# Editing a nanobody against Shewanella FliT

The starting design is a 125-residue nanobody set against the flagellar protein FliT from Shewanella.

Target sequence: MNLEQQILLDELANLSKKLVGVVDQLEQCLMEQLEEHEELARVLHDLVFERQKLIEQLVTLPLESSQDVLEQQHQLTLDIERRISVVRKAYADTLITLRGNDRKLNVYRSLDFER

Starting nanobody: QVQLVESGGGSVQAGGSLRLSCAASGTIYRLYFMGWFRQAPGKEREGVAALRIIDGKKYYADSVKGRFTVSLDNAKNTVYLQMNSLKPEDTALYYCAAIFPSRRSSGFFRKFKYWGQGTQVTVSA

Predicted starting complex, target first:
Amino acid sequence: MNLEQQILLDELANLSKKLVGVVDQLEQCLMEQLEEHEELARVLHDLVFERQKLIEQLVTLPLESSQDVLEQQHQLTLDIERRISVVRKAYADTLITLRGNDRKLNVYRSLDFER
Amino acid sequence: QVQLVESGGGSVQAGGSLRLSCAASGTIYRLYFMGWFRQAPGKEREGVAALRIIDGKKYYADSVKGRFTVSLDNAKNTVYLQMNSLKPEDTALYYCAAIFPSRRSSGFFRKFKYWGQGTQVTVSA
């Protein structure tokens, strides 16, 4: 395995671990702690974006060398999207109840999962 | 802006050792990766070894594992490549290269962007 493949696979594994950790924190975060929630959502947004770019680089490699990793990452993406959707809805409902405004909902609007 | 200057190349007989140095101008701990690449005549450039700066994790091409060691001296802003048990097929122009971290998008486009001029390593049979 060449050097760049080793680096990409390791970076993707580390980034995926961080991403799952942030999703765990969002699920555990009390909804009334709006500042903590918003910071975690910003971190989530950056991690999702970075992970997508690594996956795009990995797809340019020979399919047989990365096929199992790409399938595992696809299943992880589906799981993360499902979990984020639940947390996003709970946060939106909380903002409506607490006289929140539309700009706080914007922390989730630009999240984009592609595979 | 970072400038990379390699040194330590030369000629050696098979089985010998060389140590390459790559001095970086500026702040090395702001880099994400530093690494070594090589290009032999008529071949594509290939990655040899790299080091992730924040935690010191090391990466090696399979062809050099057990023979080459990459290391970092933060005090001197210098990355080293210790090359032992050299073989004639290690003959190449060796380049130092680096990646800066990005806050938003270029982390996934983390290609080695900054390159030195190269230092020649010649291993005779």
């Amino acid at each position: 395995m060449n050097l760049e493949q080793q680096i990409l696979l390791d970076e993707l594994a580390n980034l995926s671990k961080k991403l799952v950790g942030v999703v765990d924190q969002l699920e555990q975060c009390l909804m009334e702690q709006l500042e903590e929630h918003e910071e975690l959502a910003r971190v989530l947004h950056d991690l999702v974006f970075e992970r997508q770019k690594l996956i795009e680089q990995l797809v340019t490699l020979p399919l047989e060398s990365s096929q199992d990793v790409l399938e595992q990452q696809h299943q992880l993406t589906l799981d993360i999207e499902r979990r984020i959707s639940v947390v996003r809805k709970a946060y939106a409902d909380t903002l409506i109840t607490l006289r929140g405004n539309d700009r706080k909902l914007n922390v989730y609007r630009s999240l984009d999962f592609e595979r | 802006q970072v400038q990379l200057v390699e040194s330590g190349g030369g000629s050696v007989q098979a089985g010998g050792s060389l140590r390459l140095s790559c001095a970086a101008s500026g702040t090395i701990y702001r880099l994400y990766f530093m690494g070594w690449f090589r290009q032999a005549p008529g071949k594509e450039r290939e990655g040899v070894a790299a080091l992730r700066i924040i935690d010191g994790k090391k990466y090696y091409a399979d062809s050099v594992k057990g023979r080459f060691t990459v290391s970092l001296d933060n005090a001197k802003n210098t990355v080293y490549l210790q090359m032992n048990s050299l073989k004639p097929e290690d003959t190449a122009l060796y380049y130092c290269a680096a990646i800066f971290p990005s806050r938003r998008s270029s982390g996934f486009f983390r290609k080695f962007k900054y390159w030195g001029q190269g230092t020649q390593v010649t291993v005779s049979a």

Numbering runs sequentially along each chain, with no antibody scheme. Every structure and outcome here is a computed prediction, not a laboratory measurement.

The nanobody sits mainly on the target's first helix. CDR1's Tyr32 and Phe33 meet target Glu11, while CDR2's Arg52, Lys57 and Tyr59 gather around target Asp10. In CDR3, Arg110 forms salt bridges with target Glu11 and Glu50. Each trial is compared with the parent sequence, meaning the best design so far.

## Trial 1: Ala50Met

Ala50Met is predicted to reduce binding. This CDR2 alanine rests on target Leu3, and methionine also reaches Ile7. However, Arg110 loses its salt bridge to target Glu50, and Tyr32 and Tyr59 lose some packing, so the extra bulk may unsettle the surrounding interface.

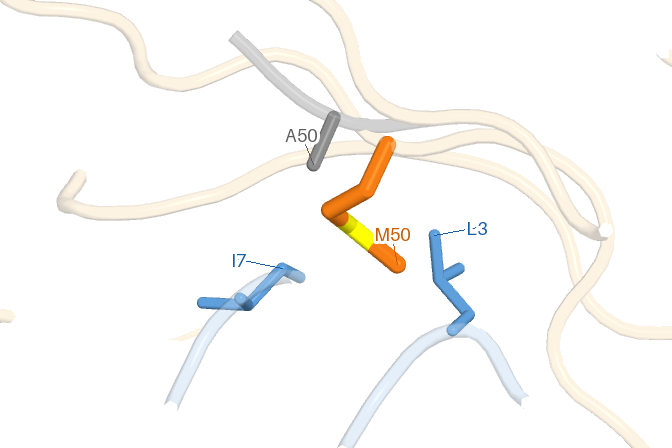
Ala50Met beside target Leu3 and Ile7, with the old side chain gray, the new one orange and target residues blue. Dashes in these pictures mark polar contacts in a single prediction; the description keeps to bonds found in a majority of the models.

## Trial 2: Tyr32Arg/Phe33Trp/Arg110Lys

The model suggests that Tyr32Arg/Phe33Trp/Arg110Lys leaves affinity lower than before. All three original residues touch target Glu11. Afterwards the pose shifts, Arg32 and Lys110 find no lasting partner, and Trp33 keeps only target Ile7. No single edit can be blamed.

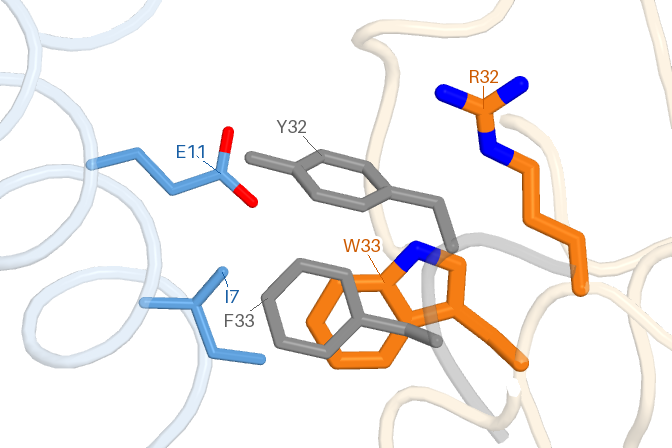
Phe33Trp and Tyr32Arg with target Ile7 and Glu11.

## Trial 3: Phe33Met/Ser105Ala/Phe109Leu

With Phe33Met/Ser105Ala/Phe109Leu, the predicted hold is neither firmer nor looser. Met33 keeps target Ile7 but gives up Glu11, position 105 leaves target Phe49, and position 109 still only grazes target Gln57. The lost contacts apparently count for little here, and the parent sequence stays.

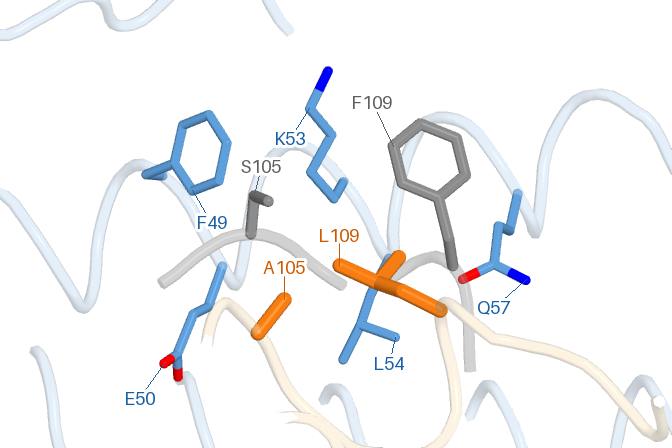
Phe109Leu and Ser105Ala near target Phe49, Glu50, Lys53, Leu54 and Gln57.

## Trial 4: Arg110Ile

Arg110Ile improves predicted binding. Arginine's salt bridges give way to packing against target Ile7, Leu8 and Glu11, plus a backbone hydrogen bond to Gln57. Covering this greasy patch seems worth more than pairing with the acids around it. The edit is carried forward.

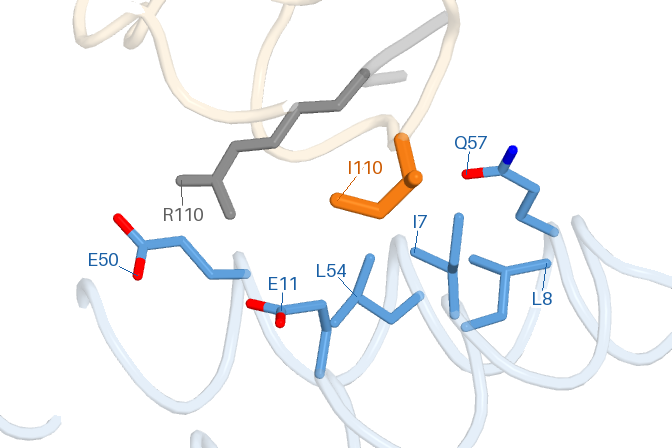
Arg110Ile among target Ile7, Leu8, Glu11, Glu50, Leu54 and Gln57.

## Trial 5: Arg52Lys/Ser106Tyr/Gly107His

Arg52Lys/Ser106Tyr/Gly107His leaves modelled affinity higher than before. Lys52 drops arginine's salt bridge to target Asp10 but keeps the one to Glu11 and packs there too. CDR3 positions 106 and 107 make no stable contact before or after, though Phe109 now leans on target Gln57. The credit cannot be divided, and all three edits join the parent sequence.

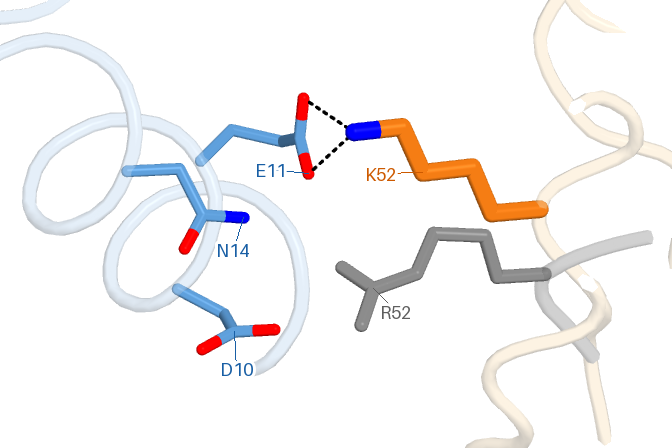
Arg52Lys beside target Asp10, Glu11 and Asn14.

## Trial 6: Ile110Ser

Ile110Ser has a looser predicted hold than the parent sequence. Isoleucine covers target Ile7, Leu8, Glu11 and Leu54, whereas serine makes no lasting contact and the pose moves. A small polar side chain probably cannot cover that patch.

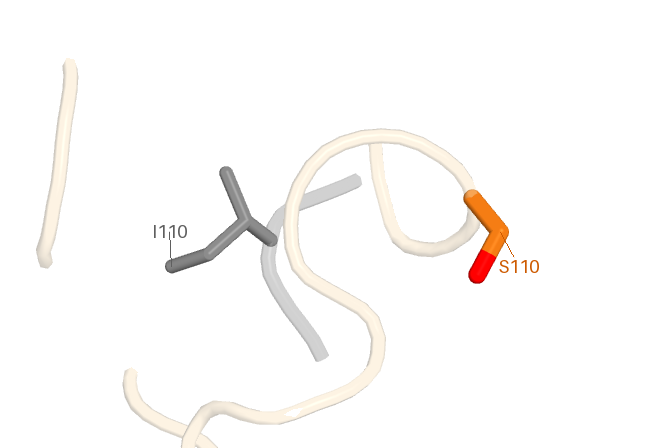
Ile110Ser, with the old binder laid onto the new pose and no target residue close enough to draw.

## Trial 7: Ser105Gly/Ile110Leu/Phe112Glu

Ser105Gly/Ile110Leu/Phe112Glu reduces computed binding. The pose shifts, Leu110 leaves the hydrophobic patch, and Gly105 only brushes target Glu50. Glu112 loses phenylalanine's packing on target Glu4 and Ile7. Repulsion from Glu4 is plausible, but leucine's different shape could also matter.

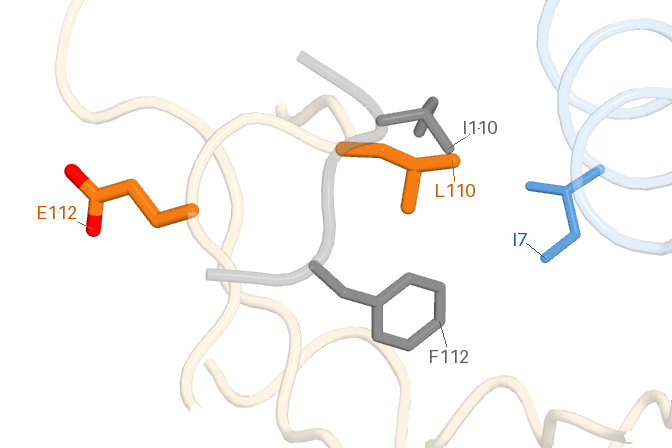
Ile110Leu and Phe112Glu near target Ile7, with the old binder laid onto the new pose.

## Trial 8: Arg104Asn/Phe108Leu/Ile110Arg

The model puts affinity for Arg104Asn/Phe108Leu/Ile110Arg far below the parent sequence's. Position 104 loses its salt bridge to target Asp46, and position 108 its packing on target Glu50 and Lys53. In the shifted pose, the restored Arg110 finds no steady partner. Reversing trial 4 probably explains part of the drop.

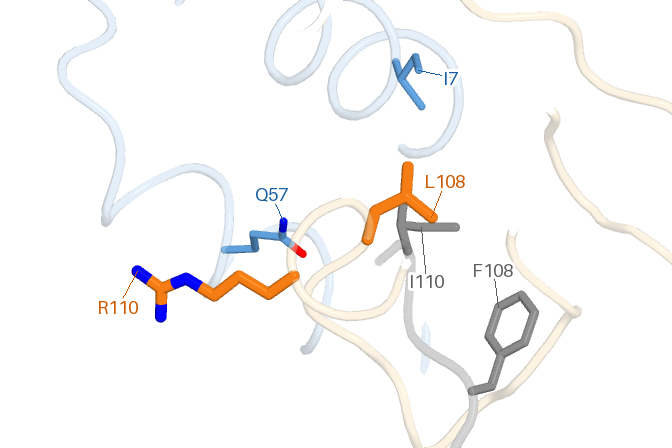
Phe108Leu and Ile110Arg near target Ile7 and Gln57, with the old binder laid onto the new pose.

## Trial 9: Tyr59Thr

Tyr59Thr makes the predicted hold much looser. This CDR2 tyrosine lies on target Ile7 and Asp10 and hydrogen-bonds to the latter. Threonine is probably too short for that job, but the model cannot place the variant reliably, so its contacts are unknown.

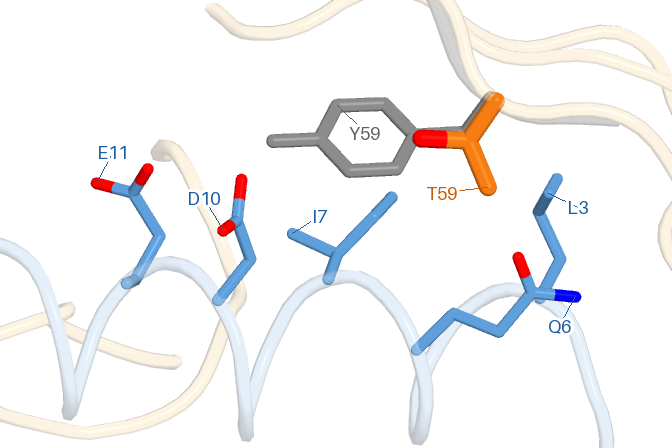
Tyr59Thr laid onto the earlier design's pose, with target Leu3, Gln6, Ile7, Asp10 and Glu11.

## Trial 10: Phe109Asp

Phe109Asp greatly improves predicted binding and is carried forward. Phenylalanine packs on target Gln57 while aspartate hardly reaches it, so direct contacts do not explain the gain.

The rest of CDR3 rearranges, however. Phe108 now occupies the patch at target Ile7, Leu8, Glu11 and Leu54, and Ile110 moves toward target Glu4. Tyr106 settles against target Leu15, and Arg104 pairs with target Glu50. Aspartate, comfortable facing water, may favor a loop shape that buries its neighbors better.

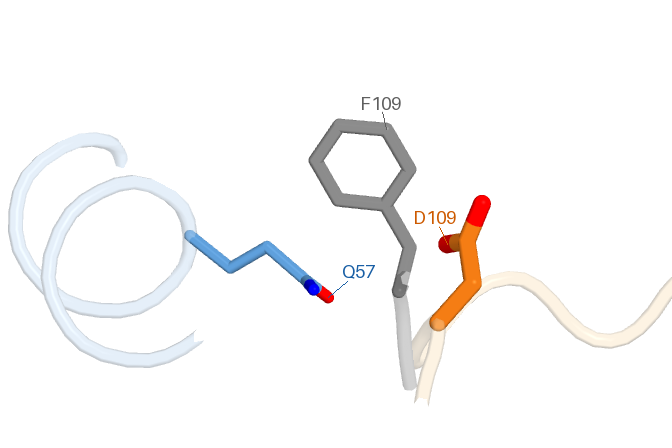
Phe109Asp beside target Gln57.

## Trial 11: Tyr59Trp

Tyr59Trp leaves modelled affinity far lower than before. Tryptophan retains the packing on target Gln6, Ile7 and Asp10 and the hydrogen bond to Asp10, so its own contacts do not explain this. Elsewhere, Tyr32 loses target Glu11 and Arg104 loses target Glu50, hinting that the larger ring disturbs the fit.

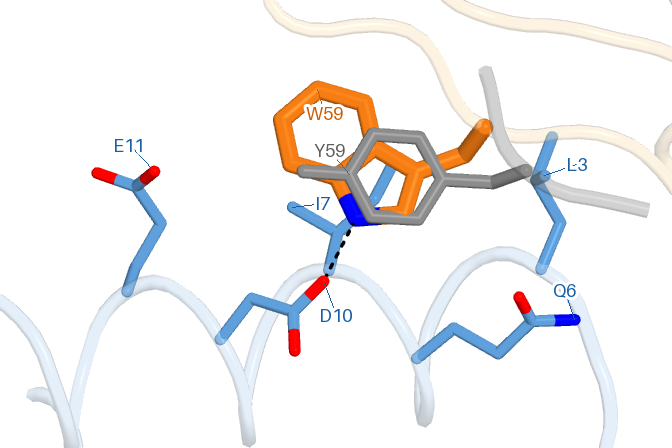
Tyr59Trp with target Leu3, Gln6, Ile7, Asp10 and Glu11.

## Trial 12: Lys57Tyr

Lys57Tyr's expected hold is about the same as the parent sequence's. The CDR2 lysine packs on target Asp10 and forms a salt bridge with it, while tyrosine merely skims it. That pairing appears dispensable, perhaps because water competes for both charges. Lysine stays.

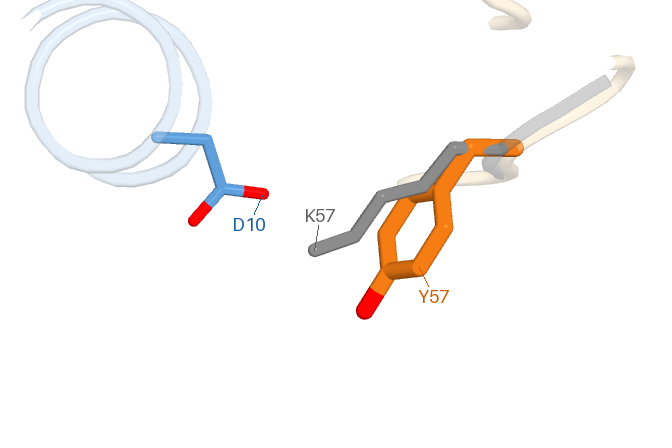
Lys57Tyr beside target Asp10.

## Trial 13: Phe108Val

Phe108Val sharply reduces predicted binding. Phenylalanine spans target Ile7, Leu8, Glu11 and Leu54, with a backbone hydrogen bond to Gln57. Valine keeps only Leu54, and Tyr106 and Arg104 also lose contacts. The ring seems to both fill the patch and position the loop.

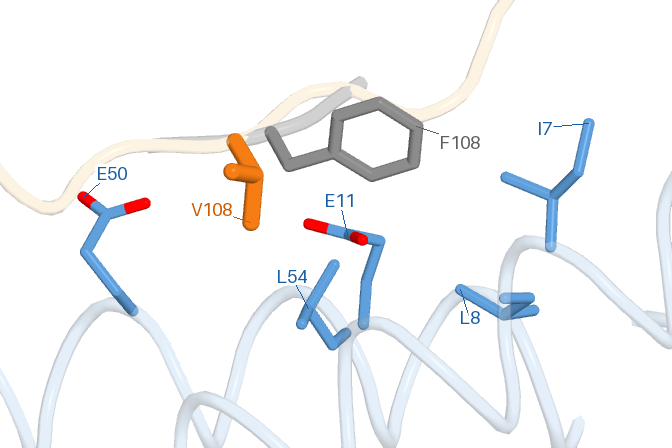
Phe108Val among target Ile7, Leu8, Glu11, Glu50 and Leu54.

## Trial 14: Tyr106Gln

The model suggests that Tyr106Gln leaves affinity much lower. Although it arrived without steady contacts, Tyr106 now nestles among target Leu15, Val43, Asp46, Leu47 and Glu50. Glutamine just grazes Glu50, and Arg104 and His107 lose their bonds to that acid. This largely hydrophobic site probably needs a broad ring.

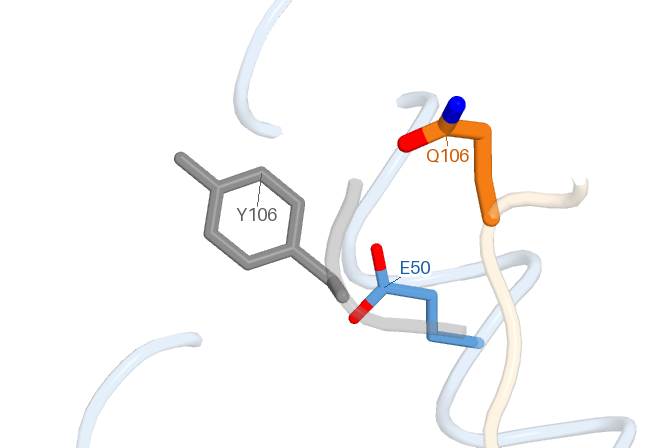
Tyr106Gln near target Glu50, with the old binder laid onto the new pose.

## Trial 15: Phe108Leu/Asp109Ser/Ile110Val

Phe108Leu/Asp109Ser/Ile110Val has a far looser computed hold. Leu108 moves to target Glu50, leaving Val110 to cover target Ile7, Leu8 and Glu11, while Ser109 stays at the fringe. This resembles the arrangement before trial 10 and may undo its benefit, though the edits cannot be separated.

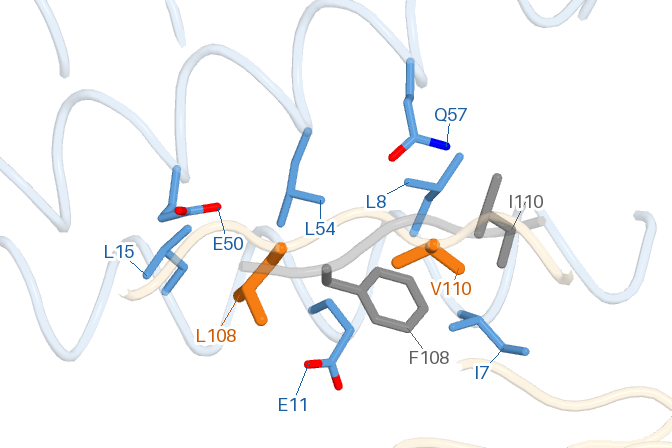
Phe108Leu and Ile110Val with target Ile7, Leu8, Glu11, Leu15, Glu50, Leu54 and Gln57.

## Trial 16: Phe108Ile

Phe108Ile greatly reduces modelled binding. Isoleucine touches target Glu50 and Leu54 but gives up Ile7, Leu8 and Glu11, and Tyr106 slips off target Leu15 and Val43. As with valine, being hydrophobic seems insufficient without phenylalanine's reach and flat shape.

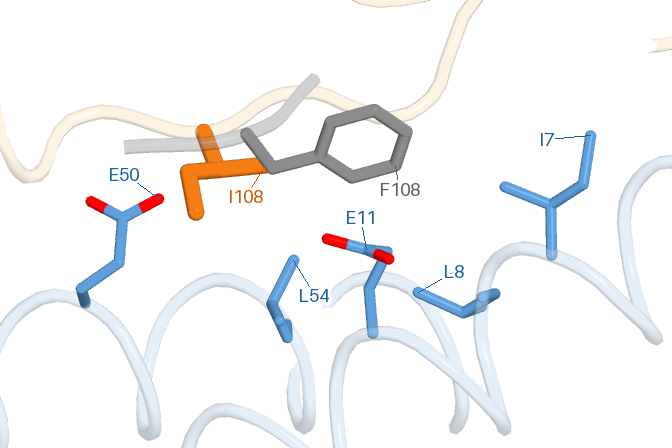
Phe108Ile among target Ile7, Leu8, Glu11, Glu50 and Leu54.

## Trial 17: Phe33Trp

Phe33Trp leaves predicted affinity about where it was. Tryptophan keeps target Ile7, adds packing on Asp10 and swaps packing on Glu11 for a hydrogen bond. Meanwhile, Tyr59 loses target Ile7 and framework Phe37 loses target Glu4. Gains and losses appear to cancel, and phenylalanine stays.

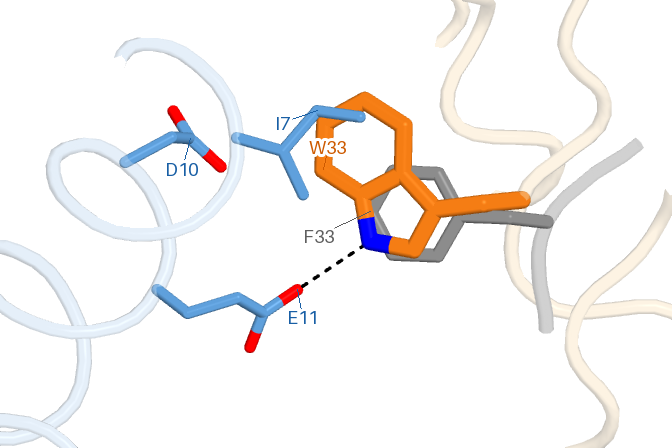
Phe33Trp with target Ile7, Asp10 and Glu11.

## The resulting design

The best design comes from trial 10 and carries Arg52Lys/Ser106Tyr/Gly107His/Phe109Asp/Arg110Ile. Its interface is modelled with confidence, and it is predicted to bind far better than the start.

Final nanobody: QVQLVESGGGSVQAGGSLRLSCAASGTIYRLYFMGWFRQAPGKEREGVAALKIIDGKKYYADSVKGRFTVSLDNAKNTVYLQMNSLKPEDTALYYCAAIFPSRRSYHFDIKFKYWGQGTQVTVSA

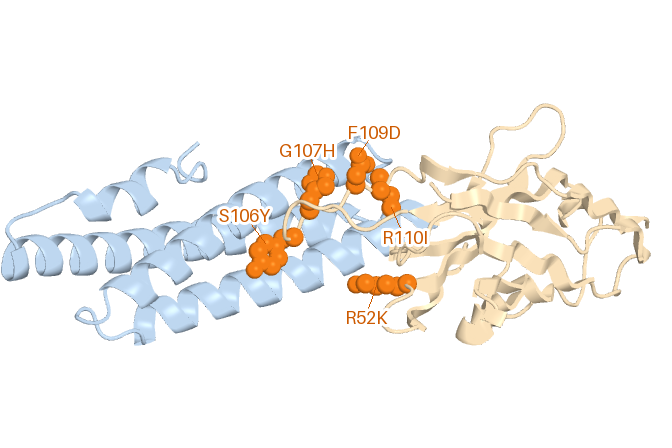
The whole final complex, with the target pale blue, the binder pale orange and side chains that differ from the start as orange spheres.

## What FliT wants from a binder

The predictions favor covering the hydrophobic surface between this target's acidic residues. That means binder Phe108 across target Ile7, Leu8 and Leu54, Ile110 alongside it, and Tyr106 against target Leu15, Val43 and Leu47. At position 109, which hardly contacts the target, they prefer aspartate to phenylalanine.

They also favor tyrosine at binder position 59, against target Asp10, and a small residue at 50, against target Leu3. Polar contacts from Tyr32 and Lys52 to target Glu11, and from Arg104 and His107 to target Glu50, complete the interface, though none is tested by simply removing it alone. Binder positions 33 and 57 look more tolerant.

By these predictions, avoid smaller aliphatic residues at 108, glutamine at 106, serine or arginine at 110, and threonine or tryptophan at 59. An extra contact or salt bridge is no guarantee of a gain, so check what each edit does to the rest of the interface.